# Reading an Antibody Interface on an Smr Domain

## The surface being covered

The binder covers a mostly helical face of its target, where greasy side chains lie among charged and polar ones. The target is the Smr domain-containing protein from Choreotrichia, and the sequence shown may be only one domain of it. The binder is an antibody Fv, a heavy-chain and a light-chain variable domain. Every structure and every verdict here is computed, not measured in a laboratory.

Target sequence: MEIHELQRKIEQNRSKTSEFVFNSRNTEKSVNVMIDLHGLTKVEALRVTRTRLQMTQDGLTAGSINPNAGDNKNHFFKIVAGAGNHSGVRGAVLKPAVEKMLIENNYEHYANMQHGVFLVRLRK

Starting binder, heavy-chain then light-chain: VH: DVQLQESGPSLVKPSQTLSLTCSVTGDSISFDAWSWIRKFPGNRLEYMGYVFFIGITYYNPSLKSRISITRDTSKNQYYLDLNSVTTEDTATYYCANLYRDYWGQGTLVTVSA VL: DIVLTQSPATLSVTPGNSVSLSCRASQSVGNVLHWYQQKSHESPRLLIKYADERESGIPSRFRGRGRGTRFRLSINSVETEDFGMYFCQQSAAGNQTFGGGTKLEIK

Computed backbone of the complex, before any changes:
């Protein structure tokens, strides 16, 4: 019981730290054009990214989000997964997981795997 | 297994604030969008709004002067406050995550003198 | 607001027969239109997303089609478990609305 309680407290602290880091790297004004995944676990990163891509596309389709390319058609959404991080492996895990999710959901994208950045092309 | 459970008063007087809590178990609310929906007598559904990461919200324009949706990630709960209620706000209220098709059981709130 | 108009309001059918439910949007929603089922004393359940994509676990007798302003949900060979309310919903981010519903009942 005491070991399980300590494990629970450790996870709570990790989760609070992840949320703090995420909130410091993402703002309401940038929400429709990028997401920075620093500080998130793989599960957290995929969840939030999938939701943001879907919400952004839905907004483009409905006209509540204006395309950011100058052609009133194409909208580019940036995903920052990180080249590496303090764990030594987090960026190595997030990059292929994000790319797999993009491919599986048929998102047209360009990947800069060296810098851990994806540019997703959404269309109105 | 993810479970959502609404809680709060079942009876509210006109002009008061209706306050509901959605308790989420089996999943974290921190990095997803969480909604409130209500079903009126006569079976009409109305989307009320959502709260998302960093406190981003959307509110149905018909409610925007009266509604507030907030969250407490440390309790894994999110909340509905609907001000200045009338009998027309009598409905079954659901918390939901529409992108993952998670729904609570619903709670009937009656607004009556 | 985007108004979703569902018809008919009530549809009576004998089990085994097929039905089609209509949803019309007051302006184009592209394919951002979803179908929910709600049985008595239950929460809504997503059947079809983005006009024609069946949700996991939904029987193949449910099919959606449409784009723009006109959408249909078809139920081939209605089963007794299918009776209840059906709602269309558009989720164009931020401005979400539900249709008024179609009640599917036994004839």
């Amino acid at each position: 019981m005491e070991i399980h309680e300590l494990q629970r407290k450790i996870e709570q602290n990790r989760s609070k730290t992840s949320e703090f880091v995420f909130n410091s790297r993402n703002t309401e004004k940038s929400v429709n054009v990028m997401i920075d995944l620093h500080g998130l676990t793989k599960v957290e990163a995929l969840r939030v990214t999938r939701t943001r891509l879907q919400m952004t596309q839905d907004g483009l389709t409905a006209g509540s989000i204006n395309p950011n390319a100058g052609d009133n058609k194409n909208h580019f959404f940036k995903i920052v997964a990180g080249a590496g991080n303090h764990s030594g492996v987090r960026g190595a895990v997030l990059k292929p997981a994000v790319e797999k999710m993009l491919i599986e959901n048929n998102y047209e994208h360009y990947a800069n795997m060296q810098h851990g950045v994806f540019l997703v092309r959404l269309r109105k | 297994d993810v479970q959502l459970q609404e809680s709060g008063p079942s009876l509210v007087k006109p002009s008061q604030t209706l306050s509901l809590t959605c308790s989420v178990t089996g999943d974290s609310i921190s990095f997803d969008a969480w909604s409130w929906i209500r079903k009126f007598p006569g079976n009409r559904l109305e989307y009320m709004g959502y709260v998302f990461f960093i406190g981003i919200t959307y509110y149905n324009p018909s409610l925007k002067s009266r509604i507030s949706i907030t969250r407490d990630t440390s309790k894994n709960q999110y909340y509905l406050d609907l001000n200045s209620v009338t009998t027309e706000d009598t409905a079954t209220y659901y918390c939901a995550n529409l992108y993952r098709d998670y729904w609570g059981q619903g709670t009937l709130v009656t607004v009556s003198a | 607001d985007i108004v979703l108009t569902q018809s008919p309001a009530t549809l009576s059918v004998t089990p085994g027969n097929s039905v089609s439910l209509s949803c019309r949007a007051s302006q184009s929603v592209g394919n951002v239109l979803h179908w929910y089922q709600q049985k008595s004393h239950e929460s809504p359940r997503l059947l079809i997303k983005y006009a024609d994509e069946r949700e996991s676990g939904i029987p193949s007798r449910f099919r959606g089609r449409g784009r723009g302003t006109r959408f249909r949900l078809s139920i081939n060979s209605v089963e007794t478990e299918d009776f209840g309310m059906y709602f269309c919903q558009q989720s164009a981010a931020g401005n979400q609305t539900f249709g008024g519903g179609t009640k599917l009942e036994i004839k």

Numbering runs sequentially along each chain. In the starting model, heavy-chain Phe31 and Phe53 share target Phe22, with Leu40, Val48 and Val31 nearby. Heavy-chain Asp27 pairs with target Arg47, and framework Arg71 with target Glu19. Light-chain Tyr50 hydrogen-bonds to target Gln54 and Asp58. Each candidate below starts from the best design so far and replaces it only if it ranks better.

## The first heavy-chain loop

What happens when heavy-chain phenylalanine 31 to serine, in the first loop, is combined with light-chain glycine 30 to valine, also in a first loop?

Prediction: the candidate is expected to bind far more weakly, and the best design so far stands. Phe31 packs against target Glu19, Phe22, Leu40, Glu44 and Val48, while light-chain Gly30 only grazes Thr61. The new model is too uncertain to show replacement contacts. Serine is probably too small and polar for that greasy spot, though the valine edit clouds the verdict.

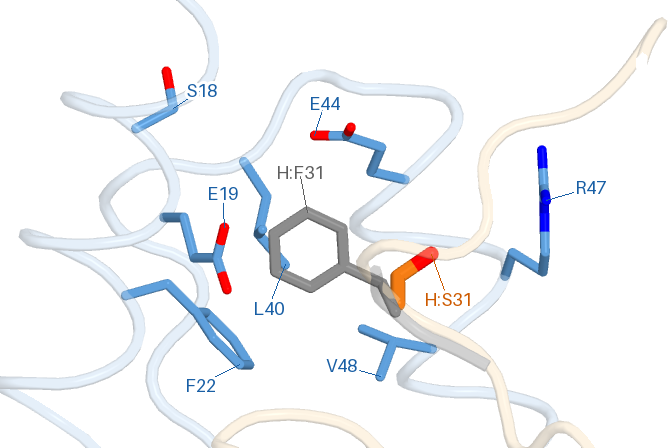
Heavy-chain phenylalanine 31 to serine, with the old side chain in gray, the new one in orange and target residues including Phe22, Leu40 and Val48 in blue. Here and below, any dashes link polar atoms that lie close in one sampled model; the text goes by what most predictions agree on, which may be fewer bonds.

What if heavy-chain serine 30 to alanine and alanine 33 to proline are made together in that loop?

Prediction: this candidate is far superior by the score, so both edits carry forward. Ser30 has only a glancing contact with target Glu19, and Ala30 has no steady one. Ala33 touches nothing steadily, whereas Pro33 packs on target Thr51 and Met55. That added nonpolar contact may explain the gain, but the pair is not separated.

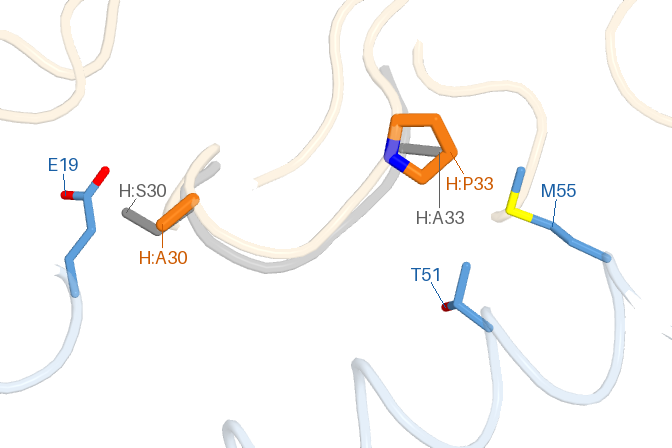
Heavy-chain alanine 33 to proline and serine 30 to alanine, drawn with target Glu19, Thr51 and Met55.

## Heavy-chain position 54, beside Asn23

Does heavy-chain isoleucine 54 to arginine, in the second loop, suit the target?

Prediction: the edit is expected to help, and it carries forward. Ile54 packs on target Asn23, Asn26 and Thr27. Arg54 keeps only Asn23 but adds a hydrogen bond from its side chain to that residue's backbone. A polar side chain plausibly fits these polar neighbors better, even though heavy-chain Phe53 and Ile56 each lose a packing contact.

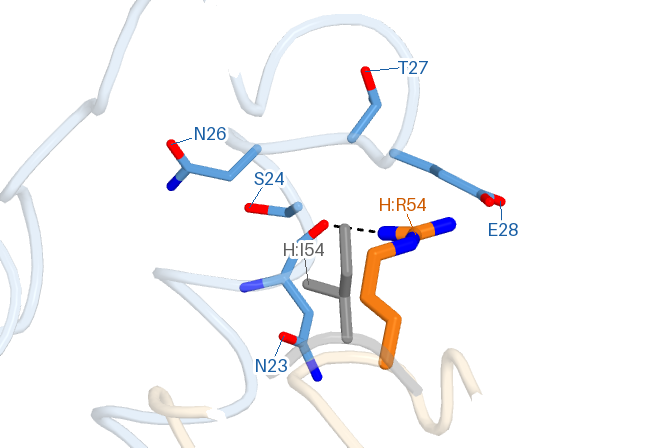
Heavy-chain isoleucine 54 to arginine, beside target Asn23, Asn26, Thr27 and Glu28.

Can the charge be reversed, with heavy-chain arginine 54 to aspartate, alongside light-chain alanine 93 to glycine in the third loop?

Prediction: predicted binding is essentially unchanged, so the best design so far stays. Asp54 still packs on target Asn23 and hydrogen-bonds to it. Light-chain position 93 stays at the fringe near target Ser64 either way. Hydrogen bonding at position 54 may matter more than the sign of the charge.

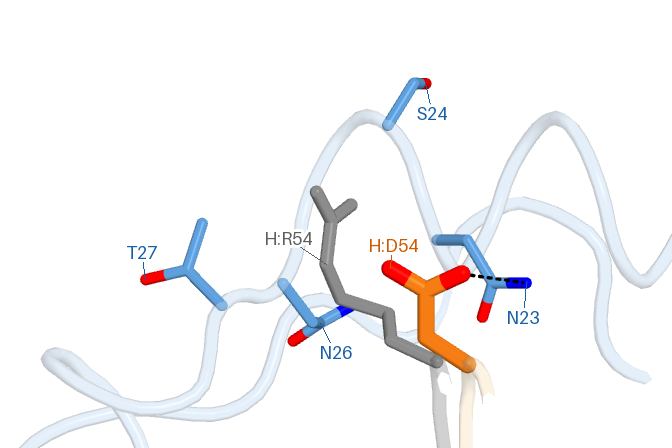
Heavy-chain arginine 54 to aspartate, with target Asn23, Ser24, Asn26 and Thr27.

## The third heavy-chain loop and its neighbors

Does the interface need an aromatic ring here, or will heavy-chain tyrosine 99 to isoleucine do?

Prediction: the candidate ranks level with the best design so far, which is kept. Both side chains pack on target Thr51 and Met55. Isoleucine is nonpolar too, which probably lets it stand in for the ring.

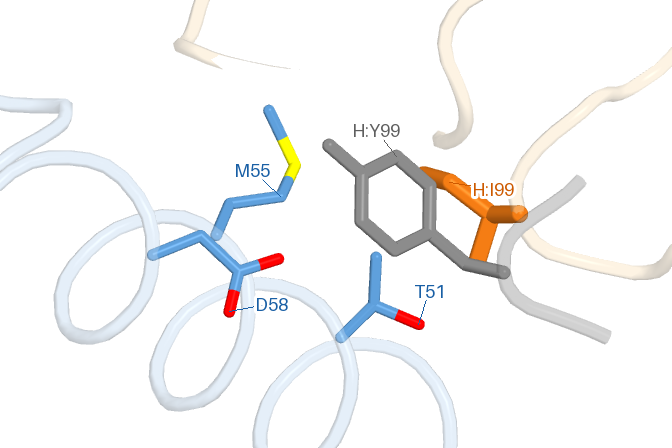
Heavy-chain tyrosine 99 to isoleucine, near target Thr51, Met55 and Asp58.

What do three edits do together: heavy-chain alanine 30 to threonine, heavy-chain arginine 54 to isoleucine, and light-chain asparagine 31 to serine in the first loop?

Prediction: the combination is expected to hurt, and none of it is kept. Thr30 packs on target Glu19 just as Ala30 does, and light-chain position 31 only brushes Thr61 before and after. Ile54 gains packing on target Phe22 and Thr27 but gives up the hydrogen bond to the Asn23 backbone. That lost polar contact is a likely contributor, though not an isolated one.

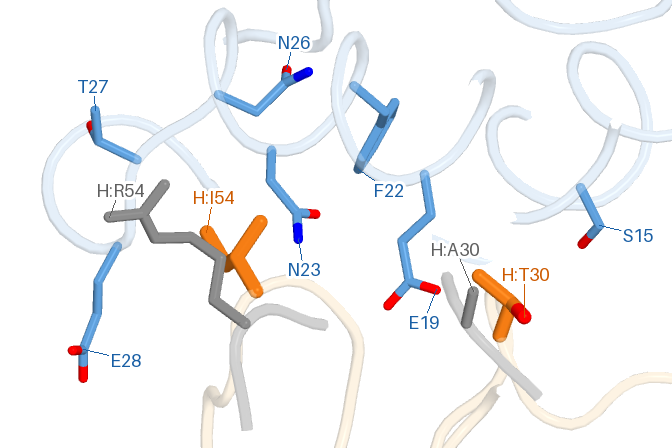
Heavy-chain arginine 54 to isoleucine and alanine 30 to threonine, with target Glu19, Phe22, Asn23 and Thr27 among the residues drawn.

What if two rings are placed side by side, with heavy-chain proline 33 to phenylalanine and tyrosine 99 to phenylalanine, plus light-chain serine 91 to threonine in the third loop?

Prediction: the trio is inferior by the score, so the best design so far remains. Phe33 packs on target Thr51 as well as Met55, and Phe99 adds Gln54. Light-chain Thr91 keeps the hydrogen bond to Asp58. Heavy-chain Phe52, however, loses Met55. These contacts do not clearly explain the drop; extra packing alone is evidently no guarantee.

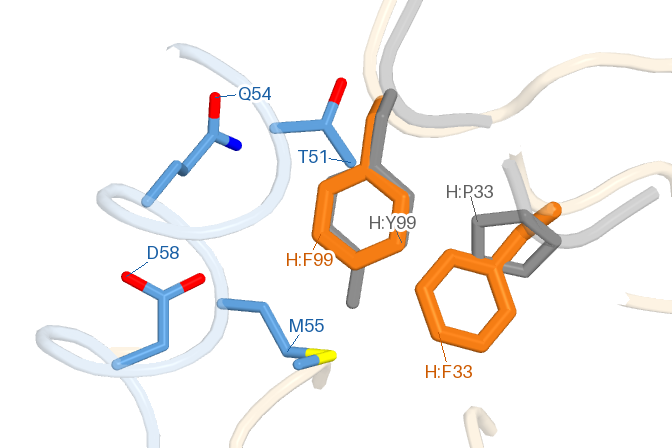
Heavy-chain tyrosine 99 to phenylalanine and proline 33 to phenylalanine, around target Thr51, Gln54, Met55 and Asp58.

## The second heavy-chain loop, near Glu28

Is there room for a larger side chain with heavy-chain isoleucine 56 to tyrosine?

Prediction: no real change is expected, and isoleucine stays. Both residues pack on target Glu28. The ring brings no additional contact, which fits the level result.

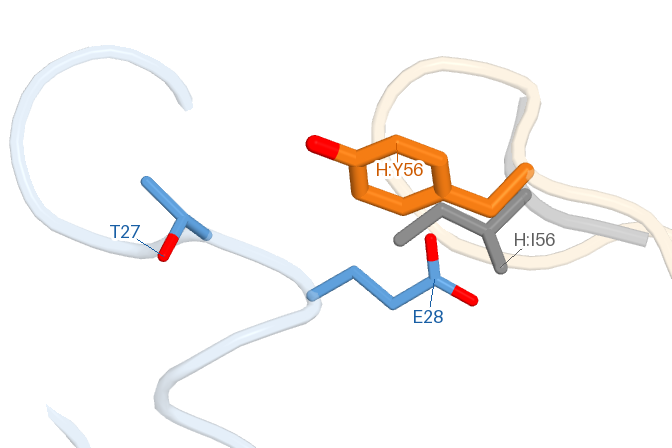
Heavy-chain isoleucine 56 to tyrosine, with target Thr27 and Glu28.

## The light-chain side

How do heavy-chain tyrosine 99 to glutamate and light-chain tyrosine 50 to histidine, in the second loop, fare together?

Prediction: the candidate is about equal to the best design so far and does not replace it. Glu99 keeps target Thr51 but loses Met55. His50 retains Tyr50's hydrogen bonds and packing with target Gln54 and Asp58. Histidine is also polar and aromatic, a plausible reason it holds on here.

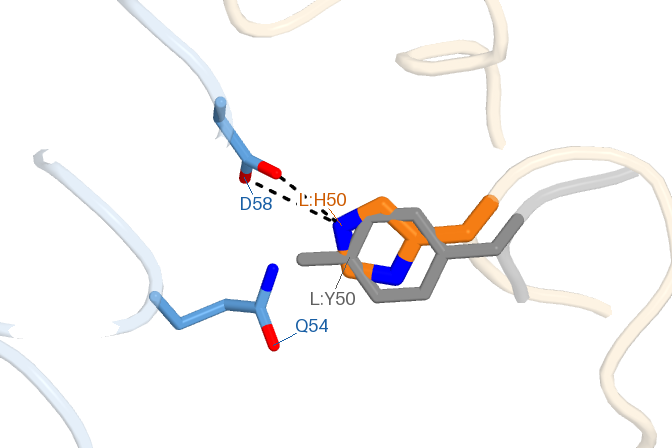
Light-chain tyrosine 50 to histidine, facing target Gln54 and Asp58.

What follows from heavy-chain aspartate 27 to alanine, heavy-chain tyrosine 102 to lysine in the third loop, and light-chain glycine 30 to phenylalanine?

Prediction: the trio is predicted to strengthen binding, and all three edits carry forward. Ala27 gives up the salt bridge with target Arg47, and position 102 has no steady contact before or after. Light-chain Phe30 turns a faint touch on target Thr61 into packing on Thr61 and Ala62. This new nonpolar contact may outweigh the lost charge pair, but the edits are not tested singly.

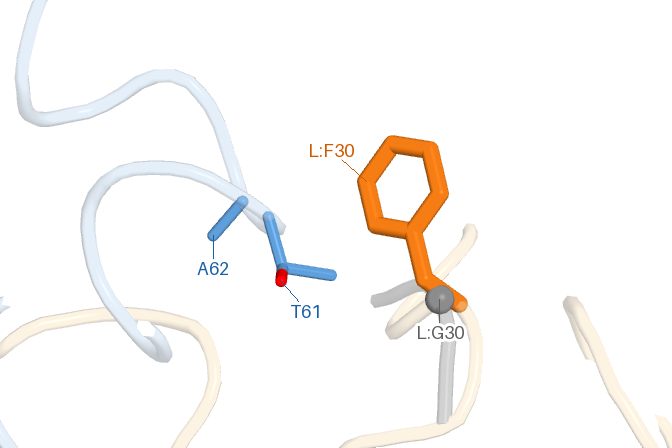
Light-chain glycine 30 to phenylalanine, next to target Thr61 and Ala62.

## Both chains changed together

What if heavy-chain phenylalanine 31 to valine, heavy-chain tyrosine 99 to histidine and light-chain tyrosine 50 to tryptophan are combined?

Prediction: predicted binding is far weaker, and the candidate is dropped. The model finds no placement reliable enough to read new contacts from. Phe31 had packed on target Ser18, Glu19, Phe22, Leu40 and Val48, and valine is smaller and lacks the ring. That may contribute, but three edits share the blame.

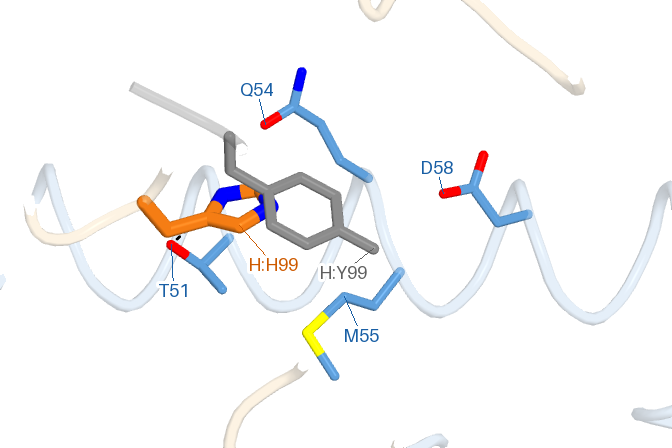
Heavy-chain tyrosine 99 to histidine, with target Thr51, Gln54, Met55 and Asp58.

Can heavy-chain alanine 30 to tyrosine be paired with light-chain tyrosine 50 to leucine?

Prediction: the pair is expected to hurt badly, so neither edit is kept. Tyr30 gains packing and a hydrogen bond with target Asn23, and heavy-chain Arg54 gains a salt bridge with Glu28. Against that, Phe31 and Arg71 lose their contacts with target Glu19, and Leu50 merely skims Asp58. Leucine cannot replace tyrosine's hydrogen bond, a likely part of the loss.

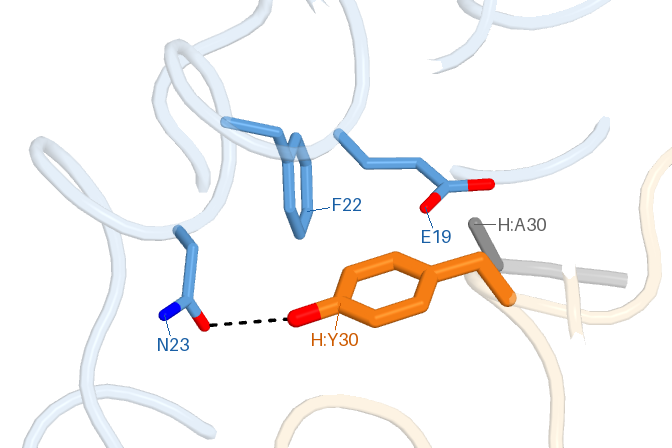
Heavy-chain alanine 30 to tyrosine, with target Glu19, Phe22 and Asn23.

How does the interface take heavy-chain aspartate 32 to isoleucine, heavy-chain arginine 54 to tyrosine and light-chain tyrosine 50 to lysine?

Prediction: the trio is far inferior by the score, and the best design so far stands. Ile32 packs on target Arg47, Val48 and Thr51, adding Arg47. Tyr54 keeps a hydrogen bond to the Asn23 backbone but loses those to Asn26 and the packing on Thr27. Lys50 forms a salt bridge with target Asp58 in place of the hydrogen bond and packing. The contacts do not show which edit does the damage.

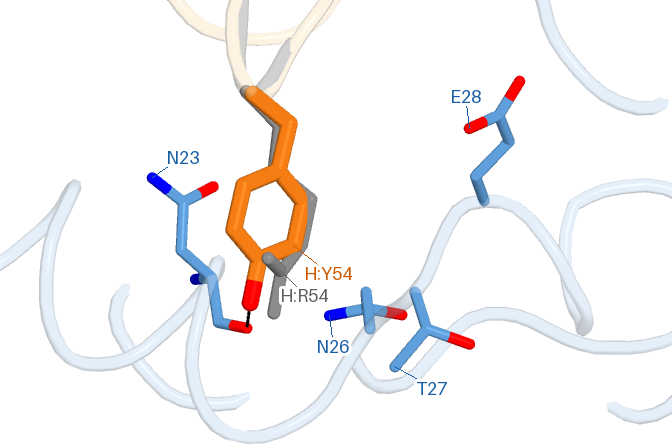
Heavy-chain arginine 54 to tyrosine, among target Asn23, Asn26, Thr27 and Glu28.

## Charge near Arg47 and the light-chain edge

Does heavy-chain arginine 100 to glutamate, in the third loop, work with light-chain phenylalanine 30 to arginine?

Prediction: the candidate comes out about even, so the existing residues stay. Arg100 sits close to target Arg47, a like charge. Glu100 still packs there and forms a salt bridge with Arg50. Light-chain Arg30 keeps Thr61 and hydrogen-bonds to its backbone, but loses Ala62. Better charge matching may be offset by the lost nonpolar contact.

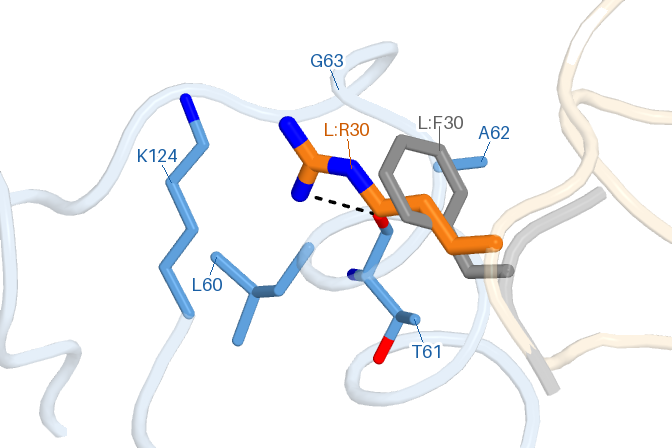
Light-chain phenylalanine 30 to arginine, with target Thr61, Ala62 and Lys124 among the residues drawn.

## The second heavy-chain loop again

What does heavy-chain isoleucine 56 to proline do?

Prediction: this single edit is predicted to weaken binding severely, and it is dropped. The modelled binder shifts on the target. Position 56 trades its packing on target Glu28 for a marginal touch on Ser64, and Arg54 loses its hydrogen bond to the Asn23 backbone. Proline's rigid backbone probably does not suit this position.

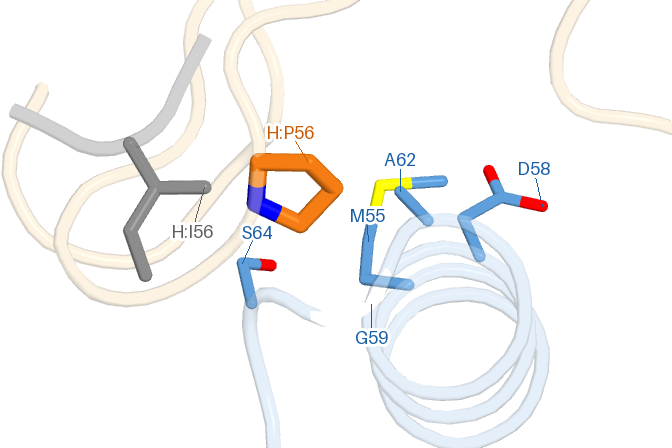
Heavy-chain isoleucine 56 to proline, with the old binder laid onto the new pose, near target Met55, Asp58 and Ser64.

Can a flexible side chain replace a ring, with heavy-chain phenylalanine 53 to methionine?

Prediction: the two are nearly indistinguishable, and phenylalanine is retained. Both pack on target Phe22, Asn26, Thr27 and Val31. Methionine is also large and nonpolar, which probably explains the tie.

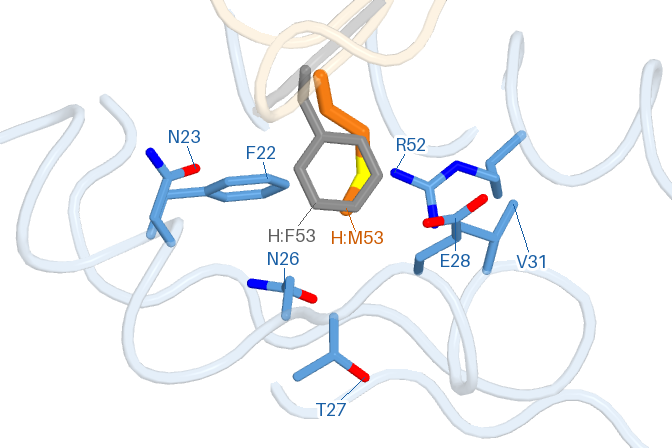
Heavy-chain phenylalanine 53 to methionine, with target Phe22, Asn26, Thr27 and Val31 among the residues drawn.

## Where the two chains meet the helix

What if heavy-chain proline 33 to threonine is joined by light-chain tyrosine 50 to phenylalanine?

Prediction: the pair is predicted to bind far more weakly, and neither edit is kept. Pro33 had packed on target Met55, and Tyr50 had packed on and hydrogen-bonded to Asp58. No trustworthy new arrangement emerges. Phenylalanine lacks the hydroxyl needed for tyrosine's hydrogen bond, a plausible factor, but the threonine edit may matter as much.

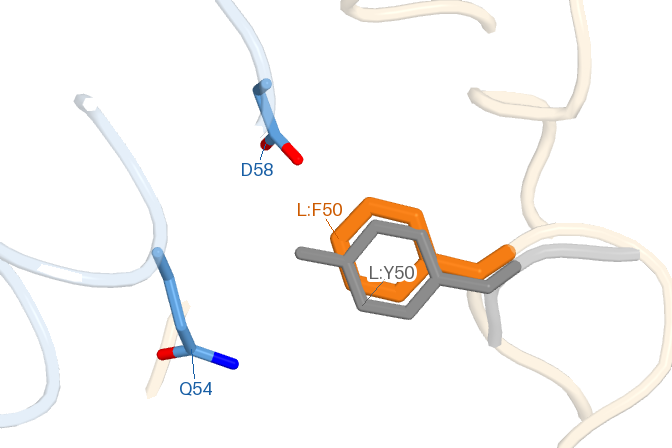
Light-chain tyrosine 50 to phenylalanine, with the variant laid onto the earlier design's pose, beside target Gln54 and Asp58.

## What this target wants from a binder

The overall best design is the one carrying heavy-chain Ala27, Ala30, Pro33, Arg54 and Lys102 with light-chain Phe30. It ranks far better than the start.

Final binder, heavy-chain then light-chain: VH: DVQLQESGPSLVKPSQTLSLTCSVTGASIAFDPWSWIRKFPGNRLEYMGYVFFRGITYYNPSLKSRISITRDTSKNQYYLDLNSVTTEDTATYYCANLYRDKWGQGTLVTVSA VL: DIVLTQSPATLSVTPGNSVSLSCRASQSVFNVLHWYQQKSHESPRLLIKYADERESGIPSRFRGRGRGTRFRLSINSVETEDFGMYFCQQSAAGNQTFGGGTKLEIK

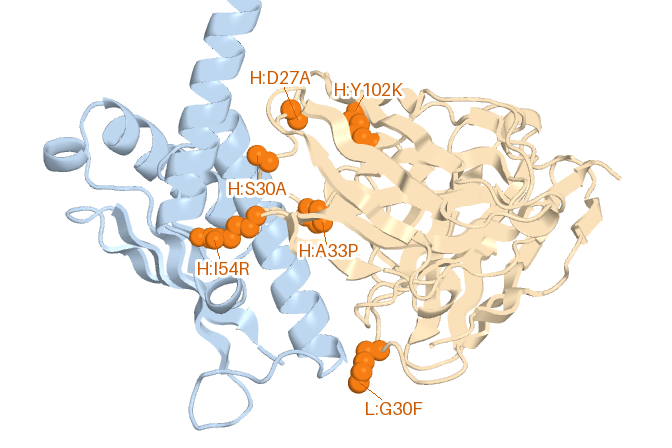
The whole final complex, with the target in pale blue, the binder in pale orange and the side chains that differ from the start as orange spheres.

The predictions favor a large aromatic at heavy-chain 31, against target Phe22, Leu40 and Val48; serine and valine both appear in much weaker candidates, though never alone. At 53, phenylalanine and methionine serve equally, so size and greasiness seem to count. At 54, arginine beats isoleucine in a clean test, favoring a side chain that can hydrogen-bond near Asn23, although tyrosine appears in a poor combination. Position 56 accepts isoleucine or tyrosine, but proline is best avoided. Position 99 tolerates isoleucine by itself.

Other lessons are less certain. Proline at heavy-chain 33 arrives with alanine 30 in a large gain, and candidates replacing it rank lower. At light-chain 50, tyrosine is the safest choice beside target Asp58: histidine holds level, while tryptophan, leucine, lysine and phenylalanine all sit in much weaker combinations. Light-chain 30 favors phenylalanine over glycine, again only in company. Losing the salt bridge from heavy-chain 27 to Arg47 does not prevent a gain, so a charge pair is not automatically worth protecting.